Side-chain chemistry at the interface of a minibinder with TipAS

A largely helical site that mixes aromatic and aliphatic side chains with charged ones poses a problem of compromise. A binder must cover nonpolar surface without crowding it, while leaving polar groups either a partner or access to water. The site considered here belongs to a TipAS antibiotic-recognition domain-containing protein from Actinomycetes, and the binder is a helical minibinder of 77 residues.

Target sequence: MALTLTRLQHVAVCRRLGFASKKEMSGIKLTKEEQKELFGDGFSEEYADEAEQWWGETEAWKQSQRRTSKYTKDDWAEVKAEMDATNAAFASAMTDGAPATSERAMDAAEAHRMHIQNQFYDLTPEGHRNLGDMYVADPRFSKTYEDIKPGMAQYVRDAIHANADRAAGQQS

Starting binder sequence: DDDDYDDAEMISEQLEELFEFVPFLFRLKKELGLTDKQVSTMIANALPYFEAEFKDNGVSDSNANFFGQLFMAIFPQ

Structure prediction before any mutation:
């Protein structure tokens, strides 16, 4: 399947700028003049510090990298089985007509939060709200849920927020 | 099934590439003066690329969807 022009432009820009992984960089050669044009003198500690500041505040990314680098085939099978179970819990709750604010939907959202926390990174109910908002922010993010069941991205987001409201009320 | 095992290995490899690719996106943000929203848009555009790679290599739709959910779960906003 051919990539769209927008996707091709994205990939080409990434490869042109030399920020692609070493694996994707195979065969790409930039002159010193091209490197300077794209990056300036530009891989200075100043640039590295700014990038690290934004990502360095996201302990989740560091935890995920550390944990997943150790995962075996069996670990990935478990991760997938747990994610499939959460998707099924949301989809069945929707099919049965349970509101996104119901205990059933909130329990599915809590299972989703705990799945991420157990497998990838420490995730608070408040941080979970941000993931929920991302799922509905763009159709390309929504697609993974919409492919399971139409309307599911919004349902999941609403269940996540309801669960976070429940957790805030409990003051754990 | 052996096909599910191969899919999991490919998912792990693509996830490792994502972890290398993300610092590149921040450098791109800095060099082009992009906002966090514009970077999020570039990341959203990258997701269909990964999905296409999975289809080209025979990865099941279920496992390609799984990678999409992993991608979103671990990528910070």
């Amino acid at each position: 399947m051919a990539l769209t022009l927008t996707r091709l432009q994205h990939v080409a820009v990434c490869r042109r700028l030399g920020f692609a992984s070493k694996k994707e960089m195979s065969g790409i050669k930039l002159t010193k003049e091209e490197q300077k044009e794209l990056f300036g003198d530009g891989f200075s500690e100043e640039y590295a510090d700014e990038a690290e500041q934004w990502w360095g505040e996201t302990e989740a990314w560091k935890q995920s990298q550390r944990r997943t680098s150790k995962y075996t085939k069996d670990d990935w099978a478990e991760v997938k089985a747990e994610m499939d179970a959460t998707n099924a819990a949301f989809a069945s709750a929707m099919t049965d007509g349970a509101p996104a604010t119901s205990e059933r939907a909130m329990d599915a959202a809590e299972a989703h939060r705990m799945h991420i926390q157990n497998q990838f990174y420490d995730l608070t109910p408040e941080g979970h709200r941000n993931l929920g908002d991302m799922y509905v922010a763009d159709p390309r993010f929504s697609k993974t849920y919409e492919d399971i069941k139409p309307g599911m991205a919004q349902y999941v987001r609403d269940a996540i927020h309801a669960n976070a409201d429940r957790a805030a009320g409990q003051q754990s | 099934d052996d096909d599910d095992y191969d899919d999991a290995e490919m998912i792990s490899e693509q996830l490792e590439e994502l972890f290398e690719f993300v610092p590149f996106l921040f450098r791109l943000k800095k060099e082009l003066g992009l906002t966090d929203k514009q970077v999020s848009t570039m990341i959203a555009n990258a997701l269909p690329y990964f999905e296409a790679e999975f289809k080209d290599n025979g990865v099941s739709d279920s496992n390609a969807n799984f990678f999409g959910q992993l991608f979103m779960a671990i990528f910070p906003q």

All structures and all gains or losses in binding described here are computed, and none has been checked by experiment. Each mutant carries one or more swaps in the binder and is compared with the working design, the best found up to that point. Initially this is the starting sequence, which the model cannot place reliably on the target.

The first mutant, Y5K + L47E, puts charges in place of Tyr5 in the binder's first helix and Leu47 in its second, neither of which has a known partner. It is predicted to bind more weakly and is set aside. Its position is equally uncertain, so contacts cannot explain the loss.

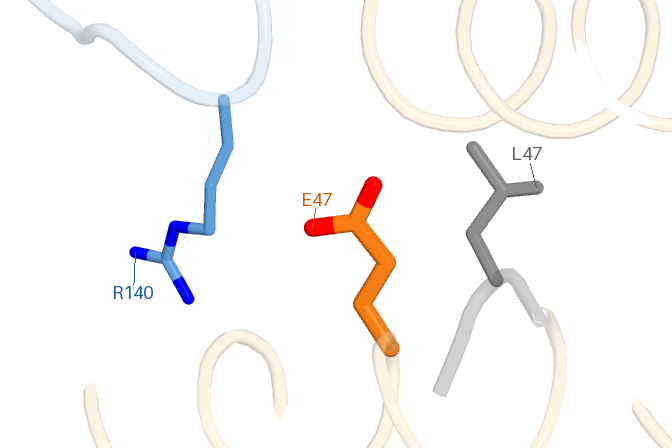
The L47E swap with target Arg140, showing the old side chain in gray, the new one in orange and target residues in blue. Here and below, any dashes link polar atoms that lie close in one sampled model; the text goes by what most predictions agree on, which may be fewer bonds.

E31Q + F66M removes a charge from the first helix and an aromatic ring from the third, again at positions without defined contacts. The mutant scores about level with the starting design and is not kept. It too lacks a dependable placement, so the tie says little about either position.

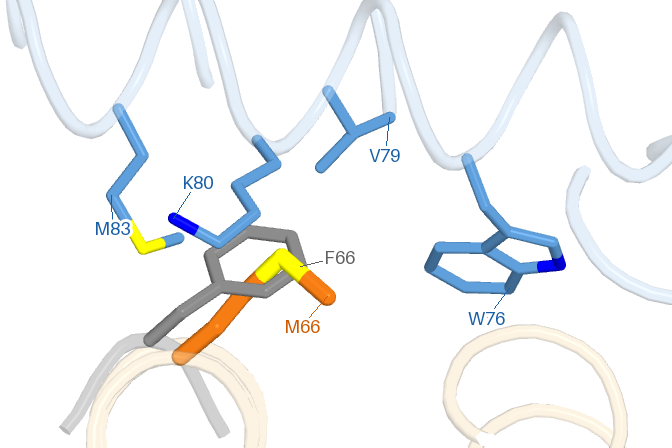
The F66M swap with target Trp76, Val79, Lys80 and Met83.

P48D replaces a proline in the second helix whose partners are likewise unknown. This swap is predicted to improve binding, and the mutant becomes the working design. The binder now adopts a credible pose, with Asp48 against target Arg140. A carboxylate plausibly suits that positive neighbor, and removing proline, which cannot donate a backbone hydrogen bond, may also steady the helix.

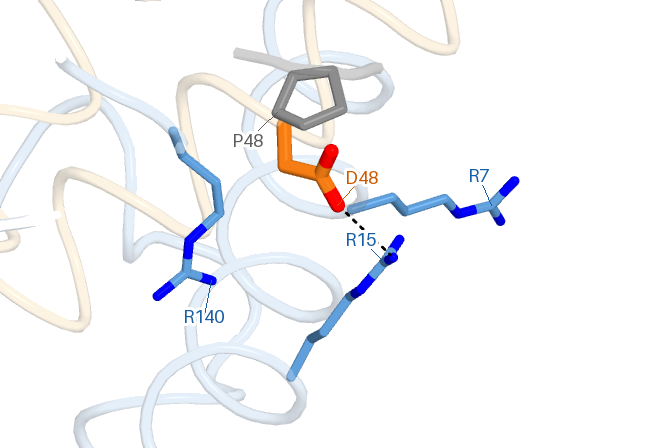
The P48D swap with target Arg7, Arg15 and Arg140.

In F21Y + Q69L, Phe21 of the first helix only grazes target Arg16, whereas Gln69 of the third lies against target Met83, Thr144 and Tyr145 and hydrogen-bonds to Asn87. The mutant scores far below the working design, and its pose becomes uncertain. Leucine cannot reproduce the amide's hydrogen bond, a reasonable explanation, although the hydroxyl added at position 21 may contribute.

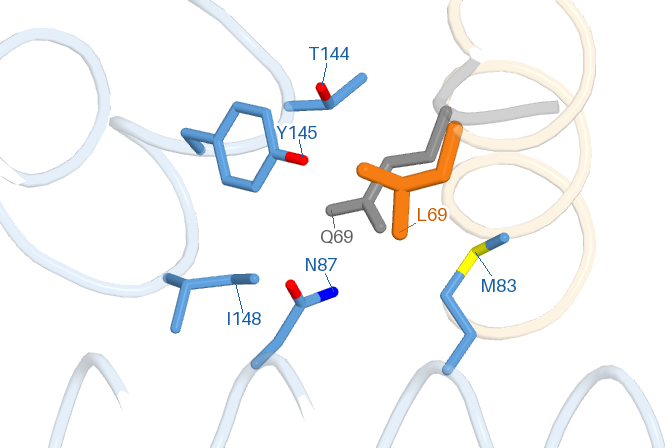
The Q69L swap with target Met83, Asn87, Thr144, Tyr145 and Ile148.

L28F + K30E alters the first helix, where Leu28 touches target Val13 and Lys30 rests on target Trp54. The pair is computed to be unfavorable. The binder shifts, Phe28 meets target Leu38 instead, and Glu30 finds no lasting partner. An aromatic face generally suits lysine better than glutamate, but the larger ring at position 28 could also drive the displacement.

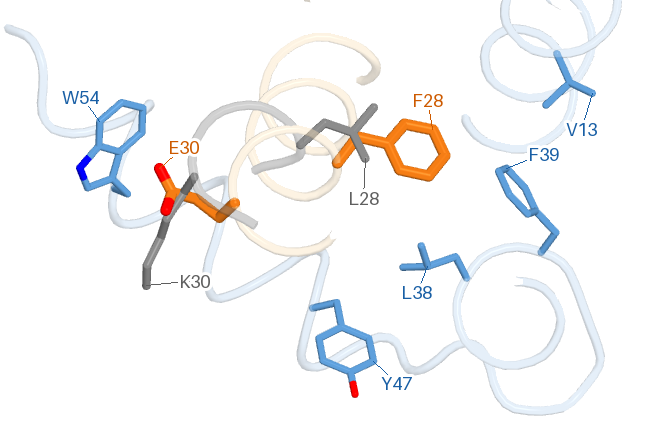
The L28F and K30E swaps with target Val13, Leu38, Phe39, Tyr47 and Trp54.

A44R + N45W changes neighbors in the second helix. Ala44 sits against target Arg140 and Phe141, and Asn45 hydrogen-bonds to the same arginine. The mutant is predicted to bind much more weakly, and no reliable pose survives. Both replacements are bulky, and one brings a positive charge toward Arg140, so crowding and repulsion are both possible causes.

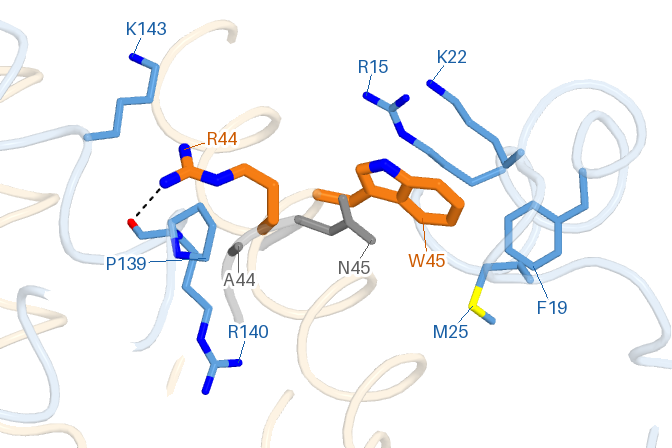
The A44R and N45W swaps with target residues including Arg15, Pro139, Arg140 and Lys143.

A46W + L70Y enlarges Ala46, which has no consistent target contact in the second helix, and Leu70, which meets target Trp76 and Phe120 from the third. Predicted binding is severely impaired, and the model can no longer settle on an arrangement. Tyrosine may fit poorly in the space that leucine fills, though the tryptophan could be disruptive by itself.

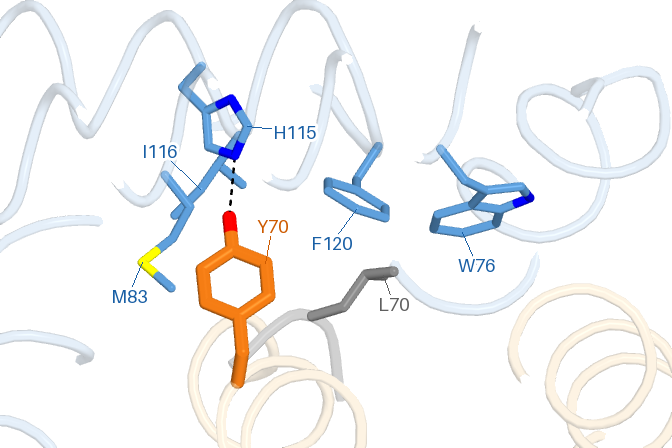
The L70Y swap with target Trp76, Met83, His115, Ile116 and Phe120.

F21S + A73I shrinks Phe21, with its marginal contact to target Arg16, and enlarges Ala73 in the third helix, which touches target Ile116 and makes a backbone hydrogen bond to target Tyr121. This mutant scores below the working design. Ser21 has no stable partner, while Ile73 keeps the old contacts and adds packing against Phe120 and Tyr121. However, the binder moves, and its Leu47 leaves target Phe141. Extra local packing may therefore come at the expense of fit elsewhere.

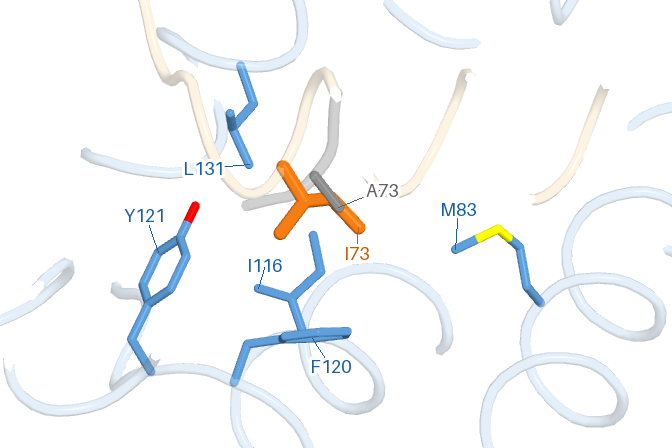
The A73I swap with target Met83, Ile116, Phe120, Tyr121 and Leu131.

A8Y + N45D replaces Ala8, which just reaches target Lys73 from the first helix, and Asn45, the hydrogen-bond partner of target Arg140. The mutant is predicted to bind much more tightly, and both swaps enter the working design. In an adjusted pose, Tyr8 lies across target Trp76, Ala77 and Lys80, Asp45 forms a salt bridge with Arg140, and binder Tyr5 gains a hydrogen bond to target Asp74. The ring covers surface that alanine misses, and the acid adds charge complementarity with little change in size. Either or both could account for the gain.

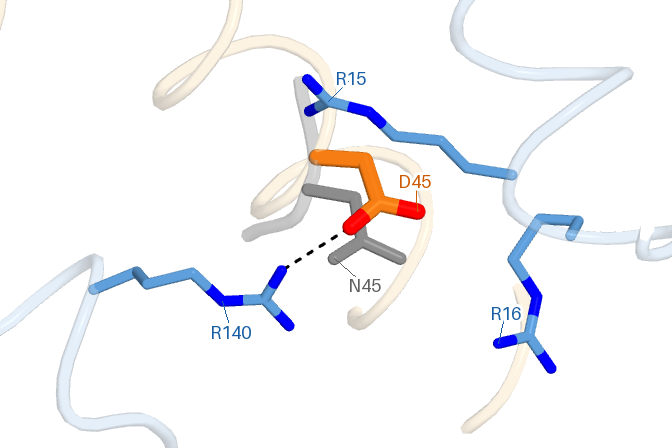
The N45D swap with target Arg15, Arg16 and Arg140.

M72A shortens a third-helix methionine that touches target Met134, Tyr135, Phe141 and Thr144. Predicted binding is essentially unchanged, and the swap is not adopted. Alanine retains Tyr135 and Phe141, while binder Asp45 trades its salt bridge with target Arg140 for one with Arg16. The long side chain appears dispensable, perhaps because small rearrangements compensate.

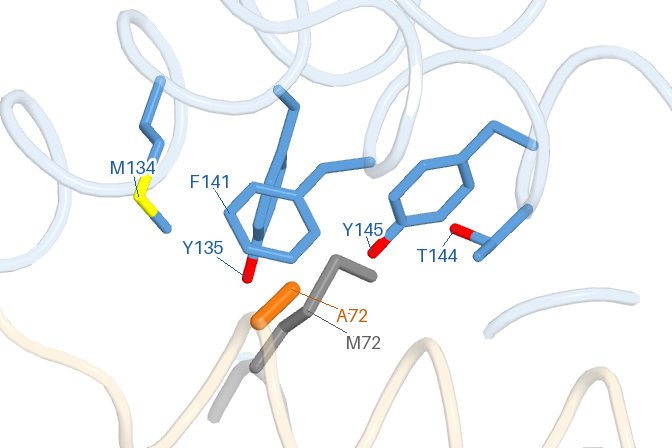
The M72A swap with target Met134, Tyr135, Phe141, Thr144 and Tyr145.

L25A + L70K exchanges Leu25, a first-helix residue with no regular target partner, and Leu70, the neighbor of target Trp76 and Phe120. The combination is computed to be strongly unfavorable. Lys70 ends up beside target Thr144 as the binder shifts, and binder Asp48 loses target Arg140. A charge is probably ill suited to the aromatic recess, although trimming Leu25 might also weaken the binder's own fold.

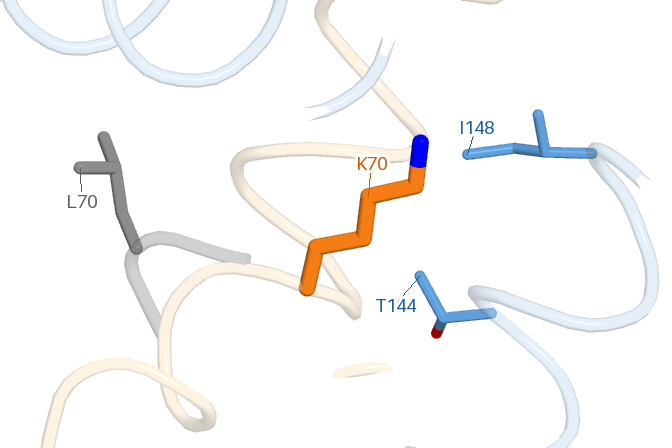
The L70K swap with target Thr144 and Ile148, with the earlier binder superimposed on the new pose.

R27K + L70R changes Arg27, which lies against target Phe43 and Tyr47 from the first helix, along with the same Leu70 beside Trp76 and Phe120. The mutant scores far below the working design. Lys27 preserves its neighbors and adds a salt bridge to target Glu50. Arg70 reaches target Met83 and hydrogen-bonds to His115, keeping Phe120 but losing Trp76. Tyrosine, lysine and arginine at position 70 all accompany large losses, which suggests a preference for a compact nonpolar side chain, although none is tested alone.

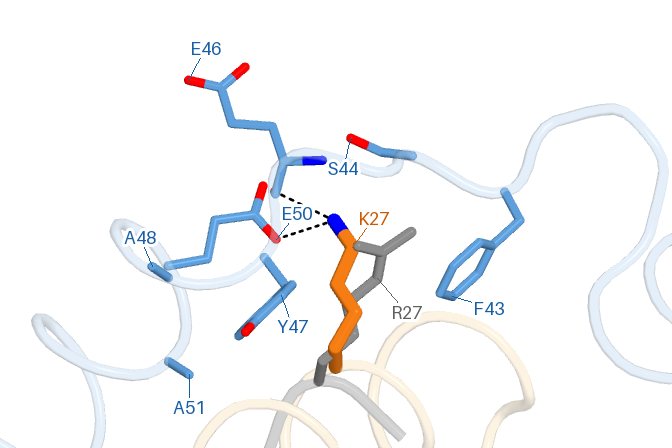
The R27K swap with target residues including Phe43, Tyr47 and Glu50.

Y8F + F66Y removes one hydroxyl and adds another. Tyr8 covers target Trp76, Ala77 and Lys80, while Phe66 fits among target Trp76, Val79, Lys80 and Met83. Together the swaps are predicted to impair binding. Phe8 keeps the same partners, but Tyr66 hydrogen-bonds to target His115 and retains only Met83 of its former neighbors. That loss of packing is the likelier cause, and the new hydrogen bond apparently fails to repay it.

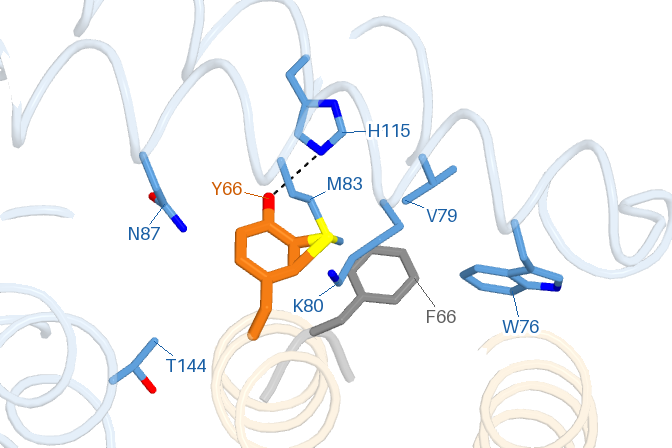
The F66Y swap with target residues including Trp76, Val79, Lys80, Met83 and His115.

F24L + S62A replaces Phe24, which meets target Gln9, Val13 and Phe39 from the first helix, and Ser62, which hydrogen-bonds to target Lys80 from the third. The mutant scores much the same as the working design, which stays in place. Leu24 moves to target Phe43, Ala62 only brushes Lys80, and binder Asn63 comes against that lysine. These substitute contacts may offset the losses.

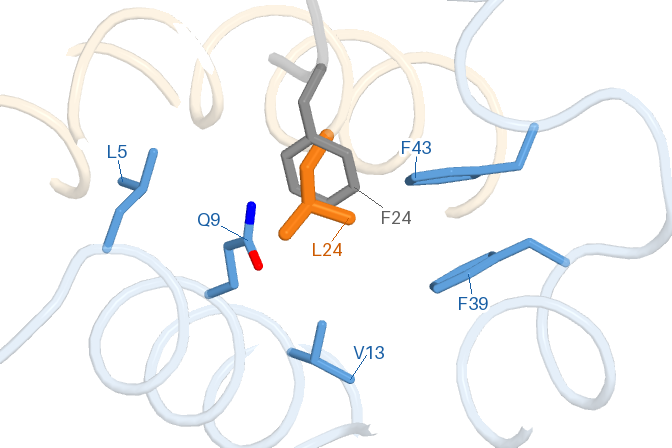
The F24L swap with target Leu5, Gln9, Val13, Phe39 and Phe43.

A46V adds a branched side chain where Ala46 now lightly contacts target Leu8. The swap is computed to be neutral and is not retained. Val46 makes no persistent target contact, so modest extra bulk seems to offer nothing here.

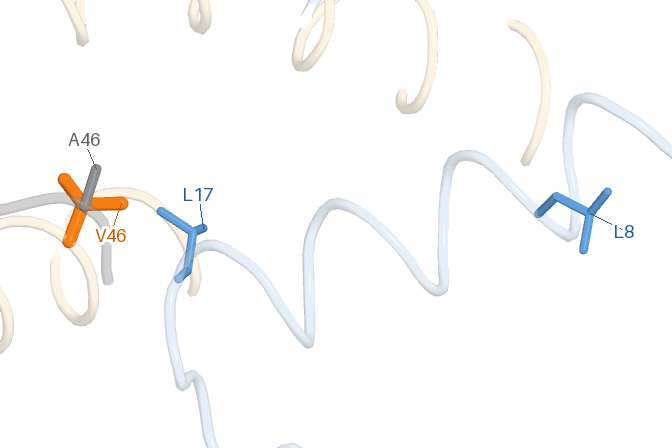
The A46V swap with target Leu8 and Leu17.

In L15I + A73R, Leu15 of the first helix touches target Thr68 and Trp76, and Ala73 adjoins target Ile116 with its backbone bonded to Tyr121. The mutant is predicted to bind far more weakly. Ile15 loses Thr68, while Arg73 hydrogen-bonds to target Thr86, Asn87 and the Met83 backbone, and its own backbone bond switches to Tyr135. The pose shifts and binder Asp48 leaves target Arg140. As with isoleucine, a larger residue at position 73 may dislodge the binder, though the swap at position 15 could share responsibility.

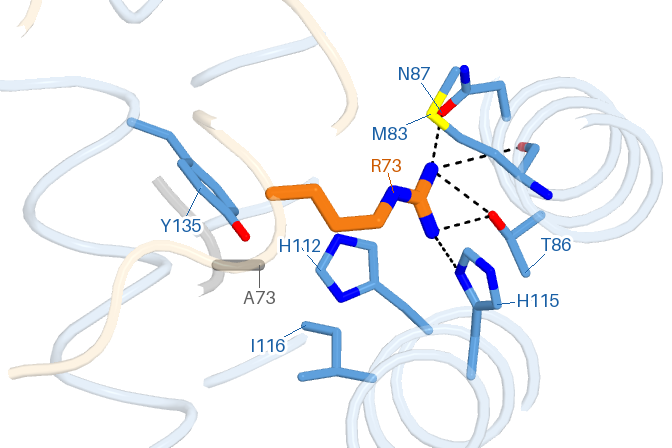
The A73R swap with target residues including Met83, Thr86, Asn87, Ile116 and Tyr135.

V22S + F26E puts polar groups into the first helix, where Val22 touches target Trp55 and Trp61 and Phe26 lies on target Trp54. The mutant scores far below the working design and cannot be positioned with confidence. A short hydroxyl side chain and a carboxylate are probably poor replacements for the surface that covers these tryptophans.

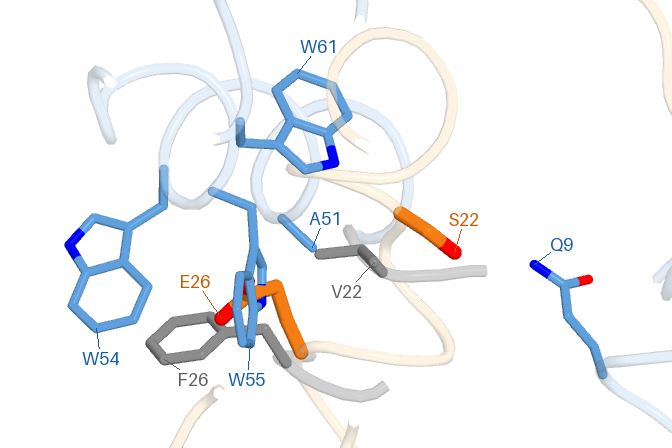
The V22S and F26E swaps with target residues including Trp54, Trp55 and Trp61, with the mutant superimposed on the earlier pose.

V22R + L32F changes that same Val22, beside target Trp55 and Trp61, and Leu32, which makes only glancing contact with target Leu38. This mutant is predicted to bind more tightly and becomes the working design. Arg22 lies against target Gly56 and Trp61, Phe32 makes fuller contact with Leu38, and binder Glu17 gains a hydrogen bond to target Thr6. Unlike serine, arginine has a long chain and a flat cationic group that can cover an aromatic ring, but its contribution cannot be separated from that of Phe32.

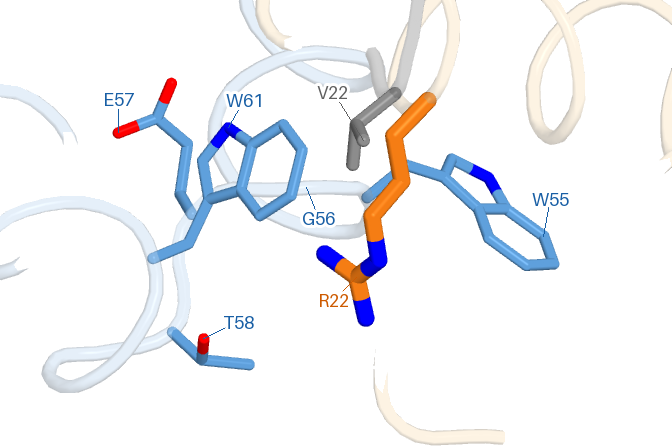
The V22R swap with target Trp55, Gly56, Glu57, Thr58 and Trp61.

The best design overall is thus A8Y + V22R + L32F + N45D + P48D. It scores far above the starting design, and its interface is modelled with confidence.

Final binder sequence: DDDDYDDYEMISEQLEELFEFRPFLFRLKKEFGLTDKQVSTMIADALDYFEAEFKDNGVSDSNANFFGQLFMAIFPQ

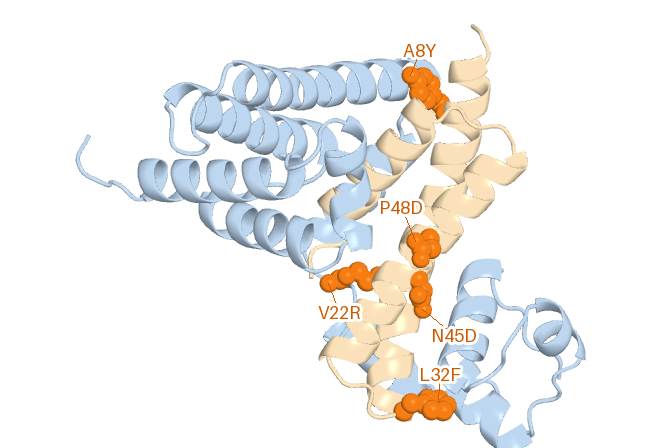
The final complex, with the target in pale blue, the binder in pale orange and side chains that differ from the start as orange spheres.

The predictions favor a binder that matches each helix to a different kind of target surface. On the second helix, they favor acids at positions 45 and 48, which form salt bridges with target Arg140, with Asp45 also reaching Arg15 and Arg16. Asp48 is the only improvement isolated by a single swap. A small residue at position 44 appears to suit the approach to target Arg140 and Phe141.

On the first helix, the predictions favor side chains that cover exposed target surface: an aromatic ring at position 8 for Trp76, arginine at 22 for Trp61, and phenylalanines at 26 and 32 for the neighboring tryptophans and Leu38, respectively. On the third, they favor keeping Phe66 and Leu70 against target Trp76, Gln69 bonded to target Asn87, and a small Ala73 beside target Ile116. Binder positions 24, 62 and 72 appear more tolerant.

The changes to avoid, as inferred from paired swaps, are charge or bulk at position 70, enlargement at 73, bulky groups at 44 and 45, and short polar or acidic residues facing the tryptophans. In these models, a new hydrogen bond or salt bridge is a poor exchange for established nonpolar packing.